Student: The target is a DUF1499 domain-containing protein from Chitinimonas: MFDQRTSGRRLVRWKAAVIPLNRPDHIIQSHATEVAQKGISLFCKEQLFPHITYRIIMQIPDAMHISVSYVEVEGKPIFSSLVGSMGEFRTGMKLTDISNEYRSKIDALLRGIG

The starting nanobody, numbered sequentially along its chain, is: ELQLVESGGGLVQAGGSLTVSCAASGFTTPPFYMGWSRQAPGKERELVAGIDIVGDTNYADTVKGRFTISRDNAKNTLYLQMNSLKPEDTAMYYCARTTPLTRDLNNPNTYWGQGTQVTVSG

Predicted complex (target, then binder):
Amino acid sequence: MFDQRTSGRRLVRWKAAVIPLNRPDHIIQSHATEVAQKGISLFCKEQLFPHITYRIIMQIPDAMHISVSYVEVEGKPIFSSLVGSMGEFRTGMKLTDISNEYRSKIDALLRGIG
Amino acid sequence: ELQLVESGGGLVQAGGSLTVSCAASGFTTPPFYMGWSRQAPGKERELVAGIDIVGDTNYADTVKGRFTISRDNAKNTLYLQMNSLKPEDTAMYYCARTTPLTRDLNNPNTYWGQGTQVTVSG
């Protein structure tokens, strides 16, 4: 559960696809673990590079988890940390192009509407 | 040139298995959604299976448990594994892809392949 120490961030488990804009044929399967209005944390099996812009498409379950919706953002990594021994990376992303759909979803999450 | 080329169709006995493939080439934007639709004589084309950019899959009720969609992004190839085939599965099978954030292939941005015939006898 989120607490007040991470104000403006929410813990999630949203499936995601990460596509480097300089190699748009390369789709990296990932998932988002933390989301905020201008940043997200991703769990990827590849290291992401800080000077590359990535298109990020996220699947967001509805509040009842009956249906899903999709949102798109762009962002650049600000850190990437190897986690565990299996070559997985936790990557913090600064969002640089944020869809209205994403903003609305995060606003709803922060108010507790979902 | 943008191409979707289906292959692997053929004649198979009822109860048998078949894999059809769809190779994509020339596309510069990854697909949000790819799928297989089929059209039997005298019937409308129907969605059989789909897979989206995050790897989530969906199936027509008539094929659930028998068919499996998958993709290999490195090869730009979509697969449909068809098991426990029935005569009712006889159809032309079409590969499709679309780039808008929709799982509805009935949109103007959808590319369709030429199809591969699957015929199930017995």

Tutor: All structures and binding effects here are computed predictions, not experimental measurements.

Student: What impact does F32V, in the binder's CDR1, have on binding strength? F32 rests against the target's Y70.

Tutor: Predicted binding strength increases, and this variant becomes the current lead. Valine keeps the Y70 contact and also reaches target I57. Among other shifts, binder D52 gains a hydrogen bond to target Q59, and binder L101 trades target I57 for E72. A smaller hydrophobic side chain may let the neighboring loops settle more snugly.

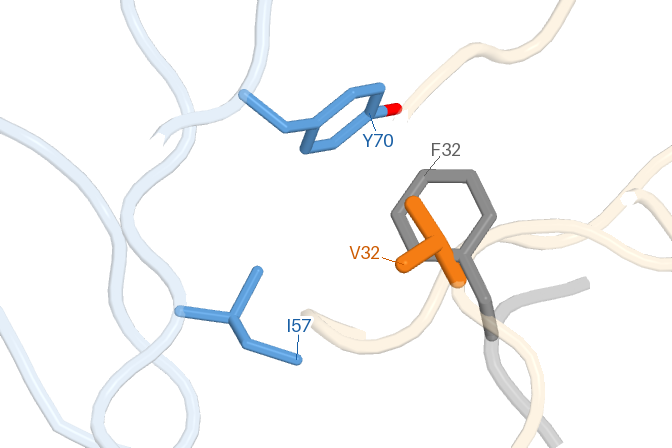
F32V beside target I57 and Y70, with the old side chain gray, the new one orange and target residues blue. Here and below, any dashes link polar atoms that lie close in one sampled model; the text follows the consensus of the predictions, so the two can differ.

Student: In CDR3, R103 lies against target V68 and hydrogen-bonds to Y70. Explain briefly how R103M changes binding.

Tutor: It erodes predicted binding. Methionine touches target Y70, but the hydrogen bond and the V68 contact are gone. It offers a long, flexible chain without arginine's polar tip, which suggests that the tip matters here.

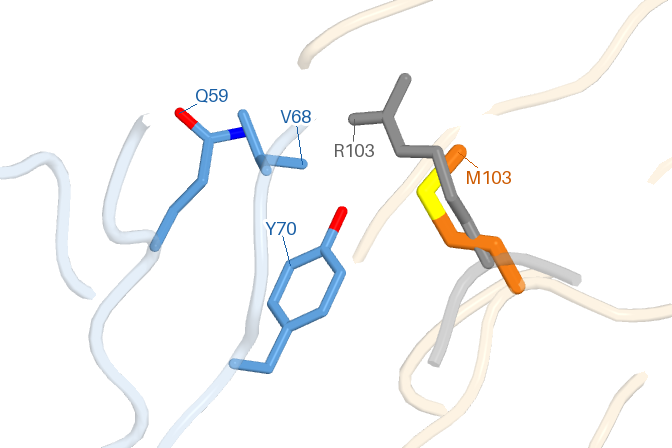
R103M with target Q59, V68 and Y70.

Student: Binder V32 touches target I57 and Y70. How does the V32G variant stack up against the current lead?

Tutor: Behind it, by prediction. Glycine makes no lasting contact with the target, though binder P100 and L101 now meet target I57. Trimming phenylalanine helps, but some hydrophobic side chain seems necessary to fill this space.

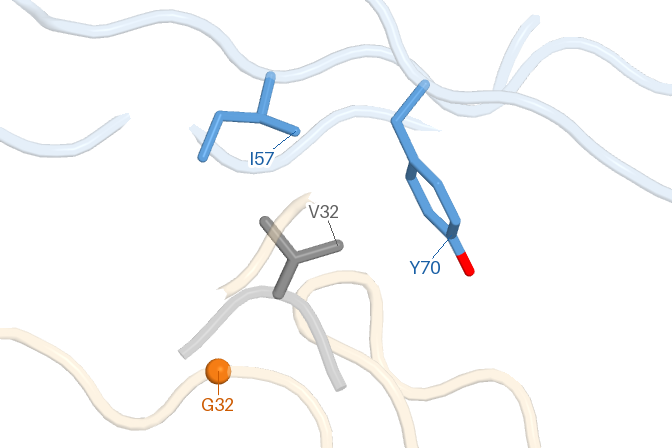
V32G with target I57 and Y70.

Student: In CDR2, V54 nestles against target K15, A16, A17 and Q59. What is the expected effect of V54D?

Tutor: It is expected to diminish binding greatly. The variant has no reliable placement on the target, so its contacts can't be read. Aspartate probably pays heavily for shedding water beside two alanines, even with a lysine nearby.

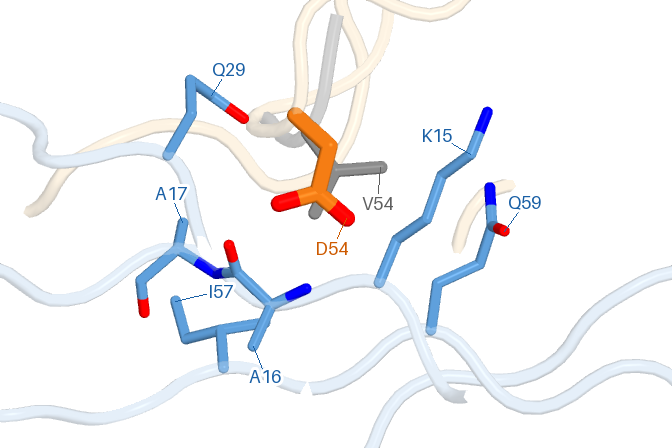
V54D laid onto the earlier design's pose, with target K15, A16, A17 and Q59.

Student: Could R103P alter the interaction? It replaces the arginine that meets target V68 and Y70.

Tutor: Yes, it is predicted to weaken it severely. Like methionine, proline touches target Y70 but loses the hydrogen bond and the V68 contact. Its ring also restricts the backbone, which may distort CDR3 and explain the larger penalty.

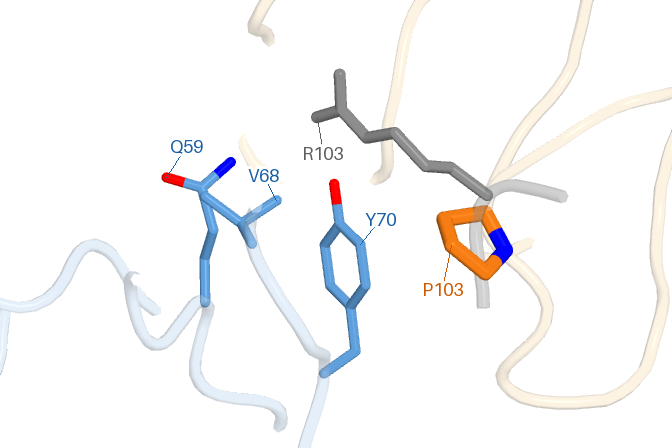
R103P with target Q59, V68 and Y70.

Student: In CDR2, I53 sits among target A17, I27 and I57, and its backbone hydrogen-bonds to Q29. Identify the impact of I53S.

Tutor: Computed binding strength decreases sharply, and no dependable bound arrangement emerges. Serine is small and polar, so it probably leaves that hydrophobic patch unfilled.

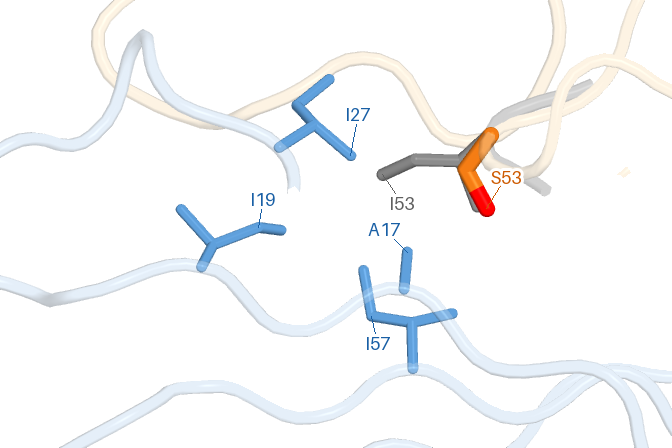
I53S laid onto the earlier design's pose, with target A17, I19, I27 and I57.

Student: G55, also in CDR2, only grazes target Q29. How does G55D change binding?

Tutor: It boosts predicted binding, so the current lead now carries F32V/G55D. The aspartate likewise just brushes Q29. Elsewhere, binder L101 regains target I57, while binder D56 loses its contact and salt bridge with target K15. These contacts don't readily explain the gain. Replacing a flexible glycine might steady the CDR2 turn, but that is conjecture.

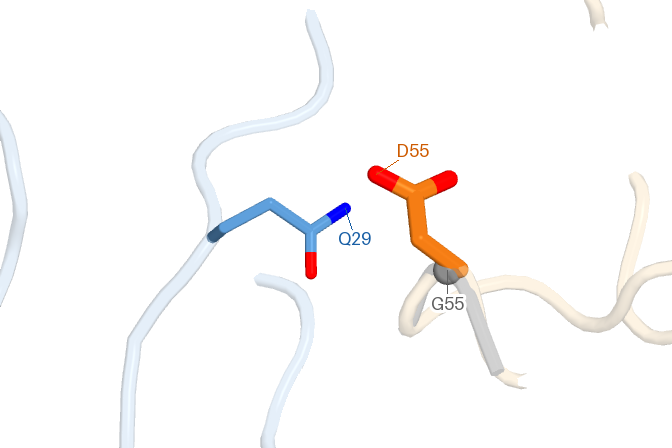
G55D with target Q29.

Student: Next door, binder D56 hydrogen-bonds to target Q59. Where does D56L stand against the current lead?

Tutor: Behind it in the predictions. Leucine hardly reaches Q59, and its side chain cannot form hydrogen bonds. Binder R103 gains some packing against target Y70, apparently too little to make up for the lost polar link.

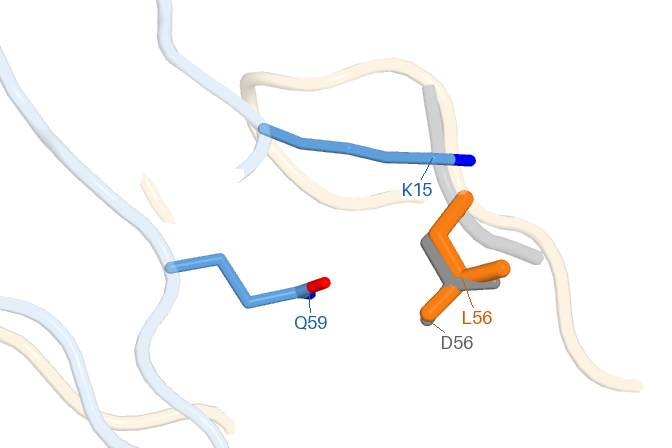
D56L with target K15 and Q59.

Student: What should I expect from I53F, which swaps out the isoleucine lying against target A17, I27 and I57?

Tutor: Binding is expected to diminish greatly, and the variant cannot be placed with confidence. Phenylalanine is hydrophobic too, so that property alone seems insufficient. Its broad, rigid ring may not fit where isoleucine does.

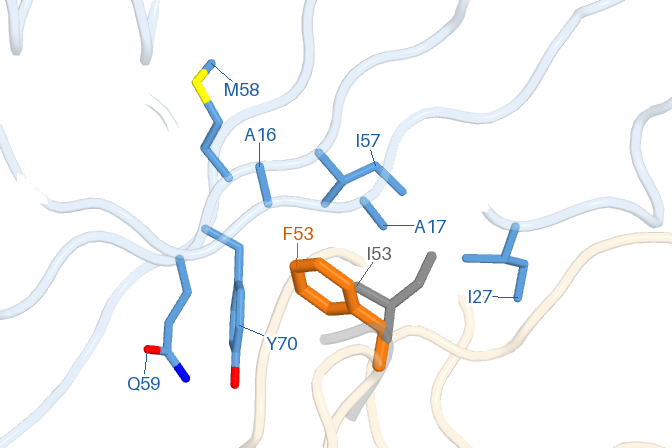
I53F with target A17, I27, I57 and their neighbors.

Student: Could I53T, at that same patch of target A17, I27 and I57, shift the interaction either way?

Tutor: It is predicted to weaken it drastically, again with no trustworthy pose. Threonine shares isoleucine's branching next to the backbone, but it is shorter and carries a hydroxyl. The patch appears to need isoleucine's reach and nonpolar surface as well.

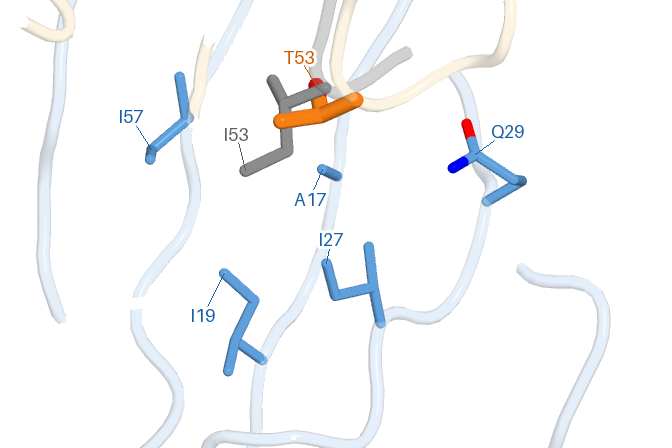
I53T laid onto the earlier design's pose, with target A17, I27, Q29 and I57.

Student: Binder V54 contacts target K15, A16, A17 and Q59. What impact does V54Q have?

Tutor: Modelled binding strength decreases steeply. Glutamine still touches target K15, A16 and A17, and it hydrogen-bonds to Q59 and the backbone of I57. The salt bridge from binder D56 to target K15 also returns. However, binder P30 leaves target I19, R55 and I57 for I27. The longer side chain may nudge the whole binder out of position, at a cost the new polar bonds don't repay.

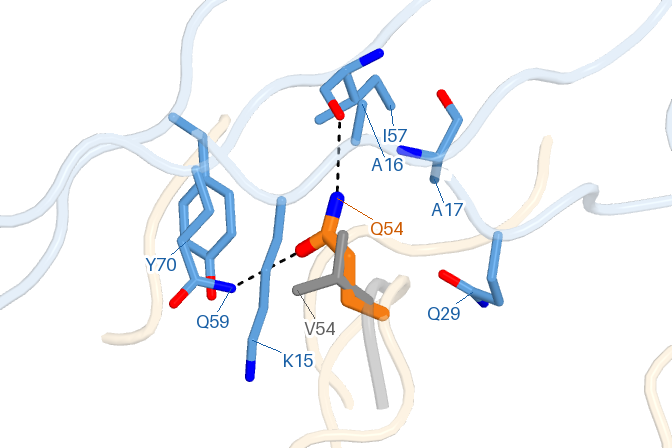
V54Q with target K15, A16, A17, I57 and Q59.

Student: In the current lead, V32 touches only target Y70. Explain how V32F, restoring the starting residue, changes binding.

Tutor: It erodes computed binding. The ring touches both I57 and Y70 on the target, but binder P30 shifts from target R55 and I57 toward P24 and I27, and binder P31 loses target I27. The extra bulk probably displaces CDR1. Valine is favored over phenylalanine with or without G55D.

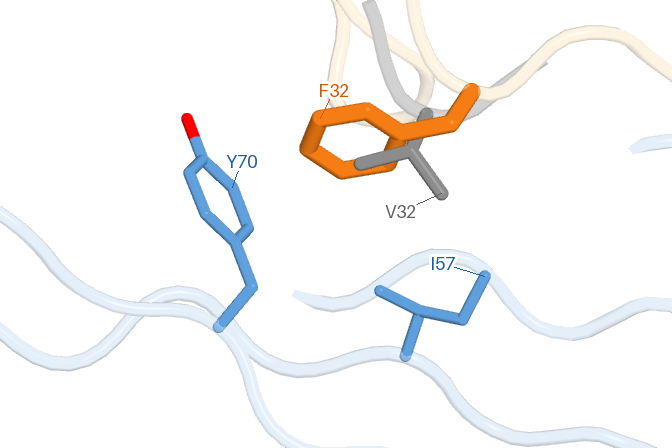
V32F with target I57 and Y70.

Student: N58 in CDR2 has no persistent contact with the target. How does N58S compare with the current lead?

Tutor: Roughly level in predicted binding, and the swap is not carried forward. Serine makes no lasting contact either, so exchanging one small polar residue for another here probably leaves the interface undisturbed.

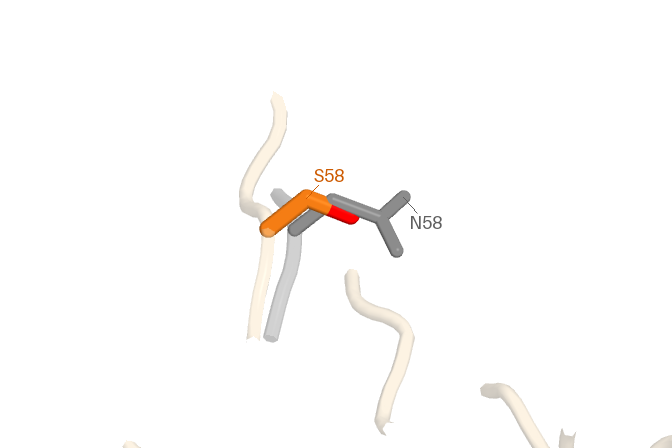
N58S, with no target residue close enough to be drawn.

Student: What is the expected effect of V54L, replacing the valine against target K15, A16, A17 and Q59?

Tutor: It is expected to diminish binding greatly. Leucine touches the same target residues, yet binder P30 slips from target R55 and I57 toward P24 and I27, and binder P31 loses target I27. Since leucine is also nonpolar, the likely problem is shape: it is longer and branches farther from the backbone.

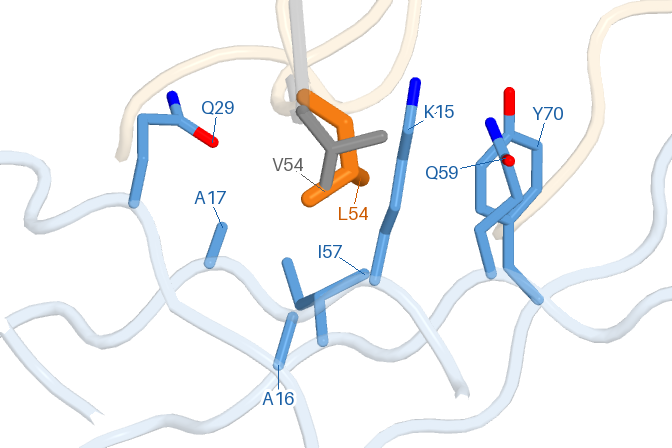
V54L with target K15, A16, A17 and Q59.

Student: With G55D in place, binder R103 still touches target V68 and hydrogen-bonds to Y70. Could R103P change the interaction in this setting?

Tutor: Yes, the prediction is again a severe weakening. Proline keeps only packing against target Y70. Binder P30 loses target R55 and I57, although binder D56 recovers its salt bridge to target K15. The repeated result suggests that the missing arginine and the constrained backbone are costly in either background.

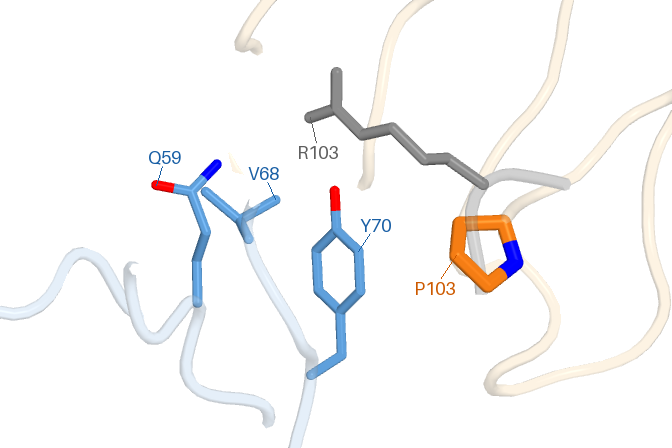
R103P in the G55D background, with target Q59, V68 and Y70.

Student: In CDR1, P30 leans on target I19, R55 and I57. Identify the impact of P30W.

Tutor: Predicted binding strength decreases. Tryptophan lies against target I27 and hydrogen-bonds to the backbone of target P24, while its own backbone bonds to target R55. Meanwhile, binder P31 and framework N73 lose target I27, and binder L101 loses target I57. The large ring seems to win its contacts at its neighbors' expense.

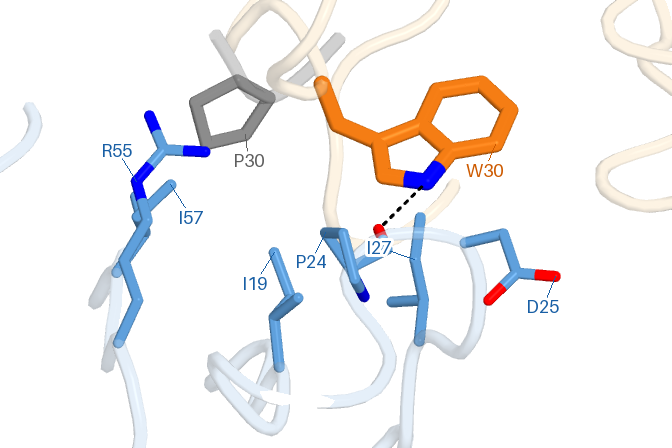
P30W with target I19, P24, I27, R55 and I57.

Student: L101 in CDR3 touches target I57, Y70 and V71. How does L101I change binding?

Tutor: It erodes modelled binding. Isoleucine keeps target Y70 and picks up E72 but gives up I57 and V71, and binder N73 loses target I27. Moving the branch point probably steers the side chain away from hydrophobic partners toward a less suitable charged one.

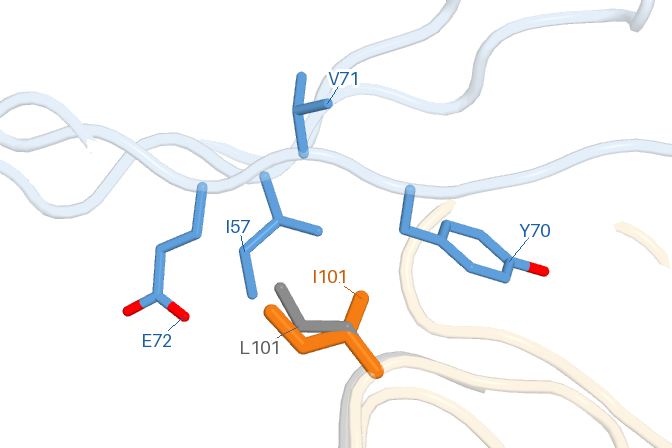
L101I with target I57, Y70, V71 and E72.

Student: How does V54P stack up against the current lead, whose valine covers target K15, A16, A17 and Q59?

Tutor: Far behind it, by prediction. Proline retains only target K15 and A16, and binder P30 leaves target I19, R55 and I57 for I27. Binder D55 now rests on target Q29 and binder D56 forms its salt bridge to target K15, without rescuing the variant. Proline probably covers less of the site and bends CDR2 unfavorably.

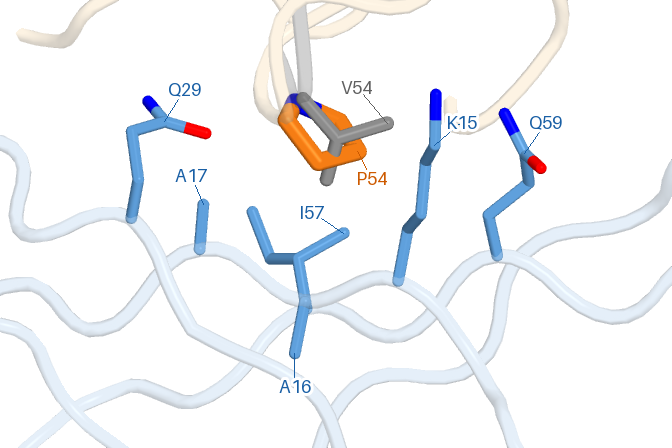
V54P with target K15, A16, A17 and Q59.

Student: Which design comes out best overall?

Tutor: F32V/G55D, which has a confidently modelled interface and is predicted to bind far better than the start. Its sequence is: ELQLVESGGGLVQAGGSLTVSCAASGFTTPPVYMGWSRQAPGKERELVAGIDIVDDTNYADTVKGRFTISRDNAKNTLYLQMNSLKPEDTAMYYCARTTPLTRDLNNPNTYWGQGTQVTVSG

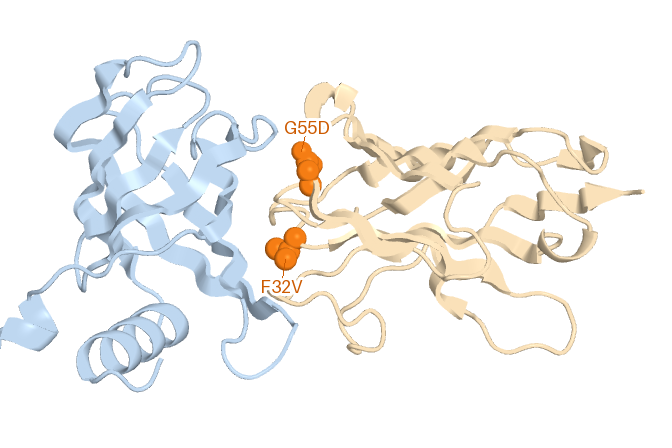
The final complex, with the target pale blue, the binder pale orange and the side chains changed by F32V/G55D as orange spheres.

Student: What does this target want from a binder?

Tutor: The predictions favor closely fitted aliphatic side chains in CDR2. Binder I53 suits the patch of target A17, I27 and I57, and binder V54 suits the target strand from K15 to A17, together with Q59. Every replacement tried at either position fares far worse, whether polar, charged, larger or proline.

Around that core, they favor compact P30 and V32 in CDR1, and leucine at binder position 101 to reach target I57, Y70 and V71. Polar support comes from binder D56 bonding to target Q59 and binder R103 bonding to target Y70. Binder D52 bonds to both, though no swap tests it. Aspartate is favored over glycine at binder position 55 for unclear reasons, and position 58 tolerates serine.

The predictions argue against aromatic bulk at binder positions 30, 32 and 53, glycine at 32, and removing the polar groups at 56 and 103, especially with proline at 103. Extra hydrogen bonds or a salt bridge to target K15 do not appear to compensate for a disturbed hydrophobic fit.